# Design review: a minibinder against ribosomal protein uL11

Target, large ribosomal subunit protein uL11 from the dog: MPPKFDPNEIKVVYLRCTGGEVGATSALAPKIGPLGLSPKKVGDDIAKATGDWKGLRITVKLTIQNRQAQIEVVPSASALIIKALKEPPRDRKKQKNIKHSGNITFDEIVNIARQMRHRSLARELSGTIKEILGTAQSVGCNVDGRHPHDIIDDINSGAVECPAS

Starting binder, 94 residues: DKEDDRRAERVLRAIRRLLEEEVGAEDVEIFKEGDGDVILAWVDDDDVYVYIYQREGGRWRIKYVPEDAPEEVLEALEELLEEFSRIEREFARH

The site had two main parts. The binder's strands lay against a target sheet bearing Tyr14, Arg16, Thr59 and Lys61, while its first helix and strand edge met the target segment from Arg119 to Glu124. Every statement about binding here traces to a prediction of the interface, with structures and outcomes alike computed rather than measured.

All swaps were in the binder. Each candidate was compared with the parent sequence, meaning the best design up to that point.

## Candidate 1

Aspartate 4 to tyrosine came with valine 50 to threonine. Asp4 had formed a salt bridge with target Arg123, while Val50 had no lasting contact. Predicted affinity was far higher, and both swaps were kept. Tyr4 lay against Arg123, and binder Phe84 reached target Leu121. An aromatic ring can suit arginine's flat charged group, but neither swap was tested alone.

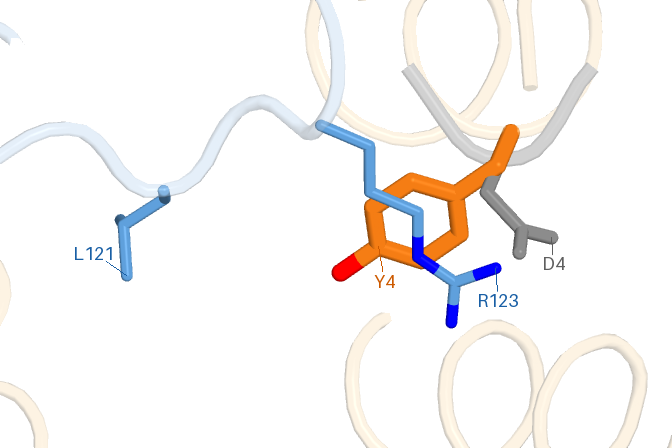
Aspartate 4 to tyrosine, with the old side chain gray, the new one orange, and target Leu121 and Arg123 blue. These views use one predicted model apiece and draw its polar contacts as dashes; the discussion ignores those that don't recur across predictions.

## Candidate 2

The swaps were alanine 8 to isoleucine, glutamate 33 to aspartate, aspartate 37 to leucine and phenylalanine 84 to methionine. Glu33 had paired with target Lys61 and Arg119, Asp37 and Phe84 had touched target Leu121, and Ala8 had no partner.

This candidate came out ahead in the prediction and became the parent sequence. Asp33 kept the Lys61 bridge and hydrogen-bonded to target Tyr14. Leu37, Met84 and, marginally, Ile8 met Leu121. Replacing a charge beside that leucine with hydrocarbon may have helped, though the contributions could not be separated.

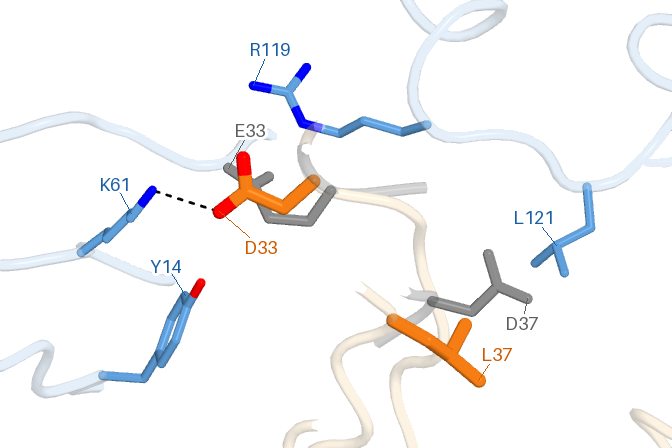
Glutamate 33 to aspartate and aspartate 37 to leucine, with target Tyr14, Lys61, Arg119 and Leu121.

## Candidate 3

Leucine 12 to tyrosine changed a helix residue resting on target Leu121. The modelled interaction got far weaker. Tyr12 touched target Leu121 and Glu131, but binder Glu29 lost its bonds to target Arg16 and Thr59. The larger ring probably shifted the binder, disturbing the sheet contacts.

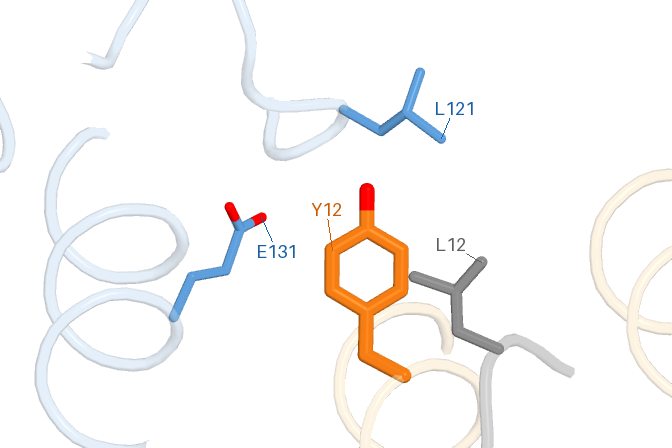
Leucine 12 to tyrosine, with target Leu121 and Glu131.

## Candidate 4

Alanine 69 to valine altered a loop residue away from the interface. Predicted affinity was about the same, and the parent sequence stayed. Val69 also found no partner, which likely explains the indifference.

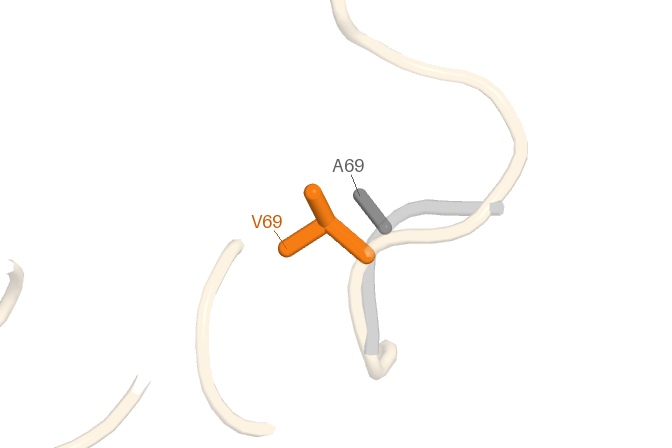
Alanine 69 to valine, with no target residue near enough to draw.

## Candidate 5

Aspartate 1 to glutamate accompanied glutamate 88 to methionine. Asp1 had bridged to target Arg123 beside target Glu124, and Glu88 had grazed Arg123. The candidate drew level in the prediction and was set aside. Glu1 lost the bridge and Met88 remained peripheral, suggesting that neither position carried much weight.

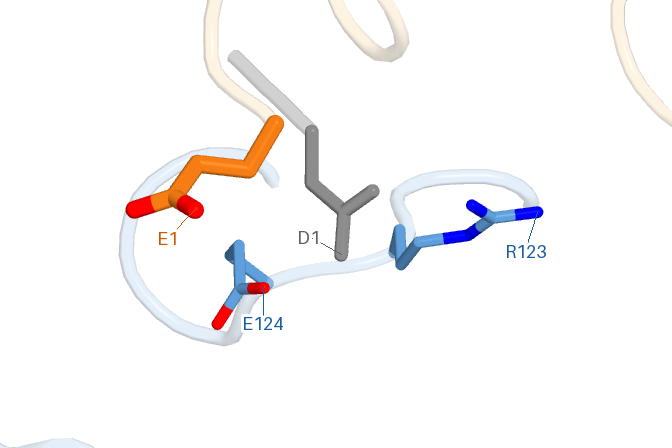
Aspartate 1 to glutamate, with target Arg123 and Glu124.

## Candidate 6

Aspartate 45 to glutamate was paired with tyrosine 49 to aspartate. Only Asp45, in a loop, had engaged the target, through a salt bridge to Arg57. The modelled interaction hardly changed, and neither swap was kept. Glu45 preserved the bridge and Asp49 made no contact, so either acid seemed adequate at position 45.

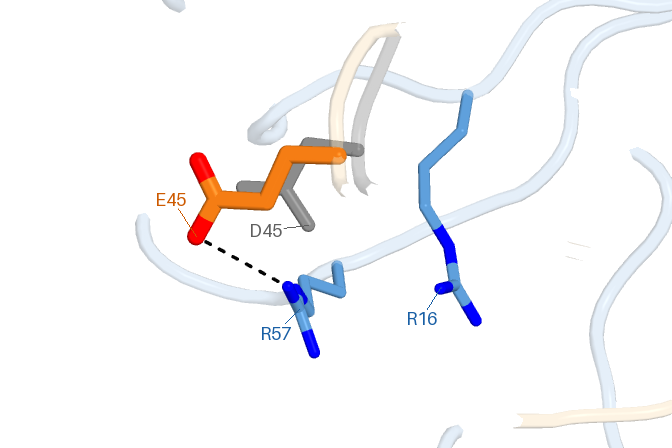
Aspartate 45 to glutamate, with target Arg16 and Arg57.

## Candidate 7

The swaps were aspartate 27 to glutamate and valine 38 to tyrosine, at strand positions touching target Arg16 and Tyr14 respectively. The result was a poorer predicted binder. Both contacts survived, and Glu27 added a hydrogen bond to target Ser78. However, binder Phe31 left target Val74 and Arg119, and binder Glu29 lost target Thr59. Extra bulk from either swap may have crowded the sheets.

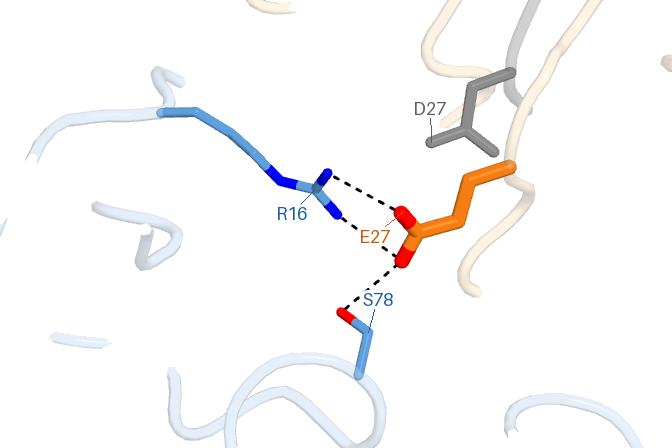
Aspartate 27 to glutamate, with target Arg16 and Ser78.

## Candidate 8

Aspartate 33 to glutamate and aspartate 45 to glutamate lengthened two acids. Asp33 had bonded to target Tyr14 and Lys61, and Asp45 to target Arg57. Predicted affinity was slightly lower. Those bonds persisted, and Glu33 added a bridge to target Arg119 but approached target Glu72. Since Glu45 had appeared harmless in candidate 6, repulsion at position 33 was the likelier cause.

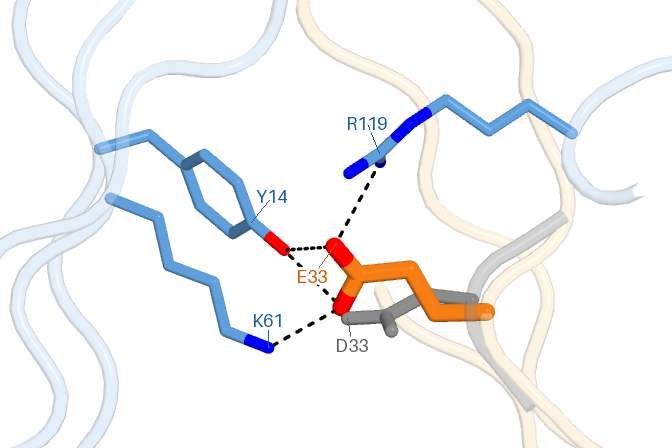
Aspartate 33 to glutamate, with target Tyr14, Lys61 and Arg119.

## Candidate 9

Lysine 2 to aspartate came with tyrosine 64 to serine. Lys2 had brushed target Glu124, and Tyr64 had no regular partner. The candidate was predicted to bind more tightly and became the parent sequence. Asp2 paired with target Lys130, binder Phe91 settled against target Arg123, and Ser64 stayed out of contact. The new charge pair plausibly helped, although an indirect effect of Ser64 remained possible.

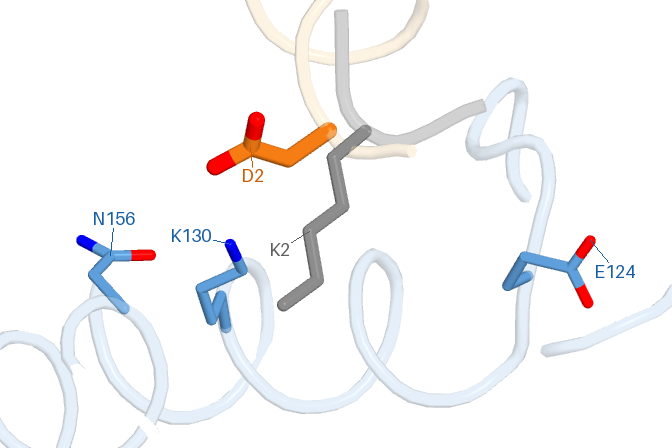
Lysine 2 to aspartate, with target Glu124, Lys130 and Asn156.

## Candidate 10

Phenylalanine 31 to tryptophan was combined with lysine 32 to serine. Phe31 had nestled among target Tyr14, Val74 and Arg119. Lys32 had lain along target Arg119 and Leu121, sharing a backbone hydrogen bond with the former.

This candidate fell far behind in the prediction. Trp31 kept the same neighbours, while Ser32 held the backbone bond but lost the packing against Arg119. An oversized ring, the loss of lysine's long hydrocarbon stem, or both could have been responsible.

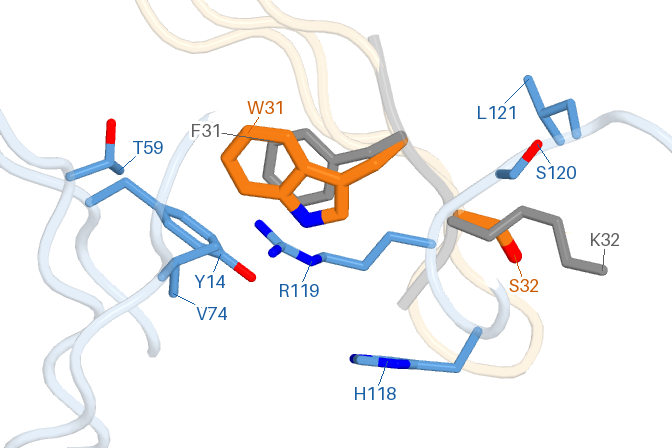
Phenylalanine 31 to tryptophan and lysine 32 to serine, with target residues including Tyr14, Val74, Arg119 and Leu121.

## Candidate 11

Histidine 94 to glutamine changed the binder's C-terminal residue, which had no stable contact. Predicted binding was essentially unchanged, and the swap was dropped. Gln94 was equally unengaged, so this position probably mattered little.

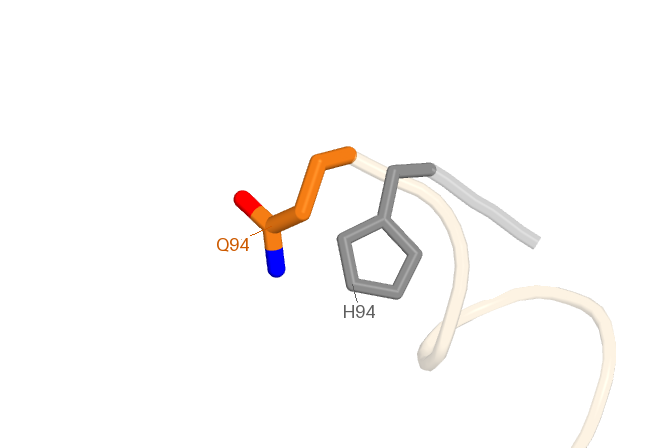
Histidine 94 to glutamine, with no target residue close enough to show.

## Candidate 12

Tryptophan 42 to tyrosine shrank a strand residue that had covered target Leu15, Arg16 and Thr59. The modelled interaction got weaker. Tyr42 hydrogen-bonded to Thr59 but no longer reached Leu15, and binder Glu29 lost its bonds to Arg16 and Thr59. The broad indole ring apparently both supplied packing and supported that polar network.

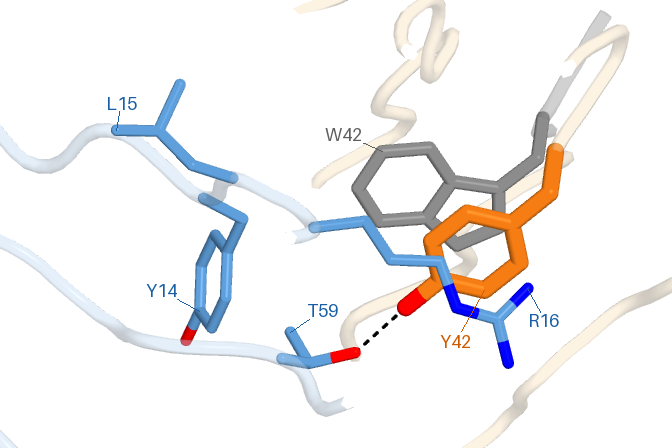
Tryptophan 42 to tyrosine, with target Tyr14, Leu15, Arg16 and Thr59.

## Candidate 13

Aspartate 33 to glutamate was tried with leucine 37 to isoleucine. Asp33 had held target Tyr14 and Lys61, and Leu37 had touched target Leu121. The candidate was predicted to bind more weakly. Those contacts remained, but Glu33 again neared target Glu72, and binder Met84 left Leu121. Charge repulsion and altered branching were both plausible costs.

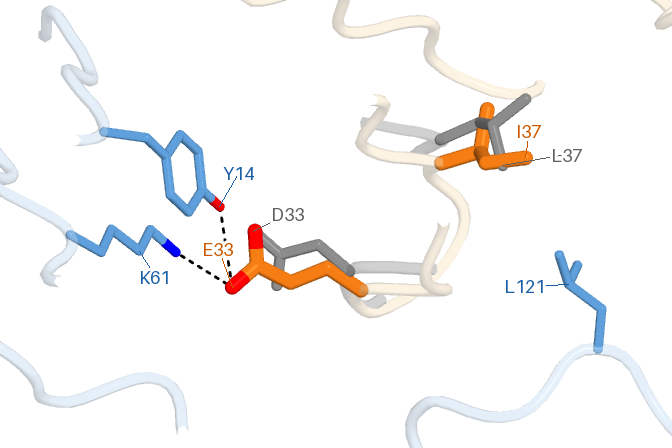
Aspartate 33 to glutamate and leucine 37 to isoleucine, with target Tyr14, Lys61 and Leu121.

## Candidate 14

This candidate combined alanine 14 to serine, lysine 32 to arginine, leucine 37 to isoleucine and phenylalanine 91 to histidine. Ala14 had no partner, while the others had lain against target Arg119, Leu121 and Arg123. It came out slightly behind in the prediction. Arg32 added target Ser120, His91 kept only a backbone hydrogen bond to Arg123, and binder Met84 again left Leu121. Reduced packing on this target loop may explain the dip, with no single swap implicated.

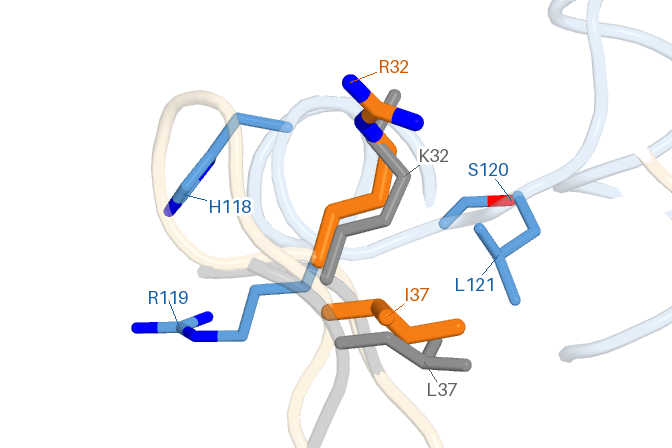
Lysine 32 to arginine and leucine 37 to isoleucine, with target His118 through Leu121.

## Candidate 15

Valine 48 to glutamine replaced a strand residue in faint contact with target Tyr14 and Lys31. Predicted affinity was lower. Gln48 hydrogen-bonded to the Tyr14 backbone, while binder Met84 and Phe91 each lost a contact with the target loop. The local contacts did not explain the result, though valine generally suits a strand better.

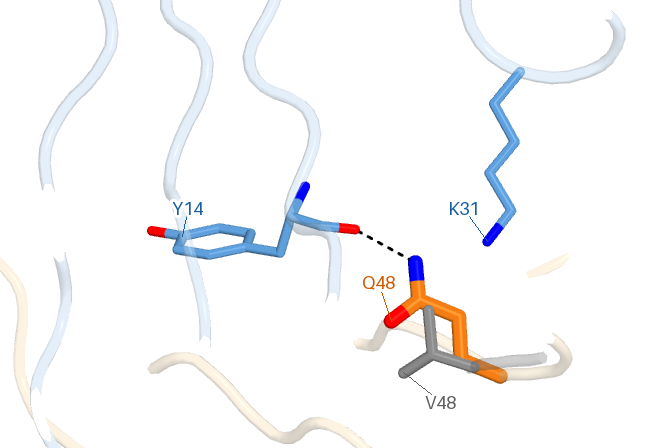
Valine 48 to glutamine, with target Tyr14 and Lys31.

## Candidate 16

Glutamate 9 to lysine reversed a charge on the first helix that had sat near target Glu131. The result was a slightly better predicted binder and became the parent sequence. Lys9 formed no lasting contact, so the gain probably came from relieving repulsion between the two acids.

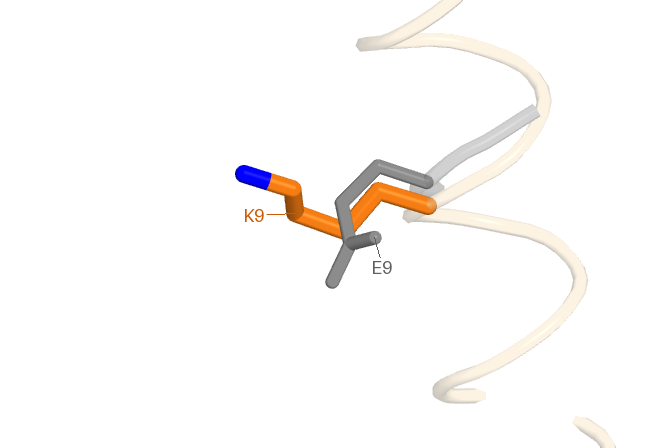
Glutamate 9 to lysine, with no target residue near enough to draw.

## Candidate 17

The swaps were aspartate 27 to glutamine, lysine 32 to proline, tryptophan 42 to tyrosine and aspartate 45 to tryptophan. The acids had bridged to target Arg16 and Arg57, Lys32 had bonded to the target's Arg119 backbone, and Trp42 had covered target Leu15 and Arg16.

The modelled interaction got weaker. Gln27 and Trp45 kept their partners without salt bridges, and Tyr42 again missed Leu15. Pro32, which has no amide hydrogen, lost the backbone bond. Tyr42 had been costly alone, so the share due to the other swaps was unclear.

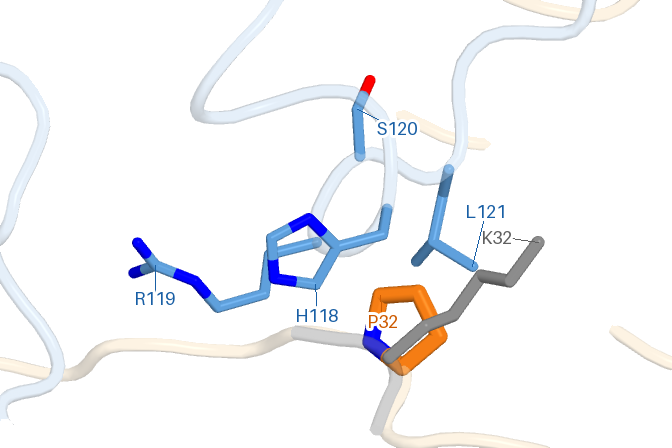
Lysine 32 to proline, with target His118 through Leu121.

## What the predictions favored

The best design overall was candidate 16: DDEYDRRIKRVLRAIRRLLEEEVGAEDVEIFKDGDGLVILAWVDDDDVYTYIYQREGGRWRIKSVPEDAPEEVLEALEELLEEMSRIEREFARH

It carried the swaps from candidates 1, 2, 9 and 16, and came out far ahead of the start in the prediction, with a confidently modelled interface.

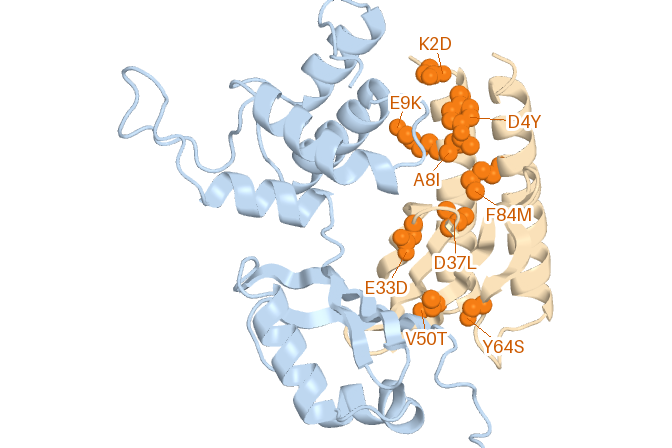
The final complex, with the target pale blue, the binder pale orange and side chains that differ from the start as orange spheres.

Against the target sheet, the predictions favored a close-fitting nonpolar face edged with acids. Binder Phe31, Val38 and Leu40 surrounded target Tyr14, and Trp42 covered target Leu15 and Arg16. Binder Asp27 and Glu29 paired with target Arg16, the short Asp33 with target Lys61, and Asp45 with target Arg57. Every candidate that lost the hydrogen bond from binder Glu29 to target Thr59 had lower predicted affinity.

Against the target loop, they favored a long side chain at binder position 32 with its backbone bond to target Arg119 intact. Nonpolar Leu37 and Met84 lay beside target Leu121, and aromatic Tyr4 and Phe91 against target Arg123. Most of these preferences rested on combined swaps and contact patterns.

Single swaps argued against tyrosine at binder positions 12 and 42, glutamine at 48 and, mildly, glutamate at 9. Less directly, the predictions discouraged added bulk at 31 and 38, serine or proline at 32, and a longer acid at 33.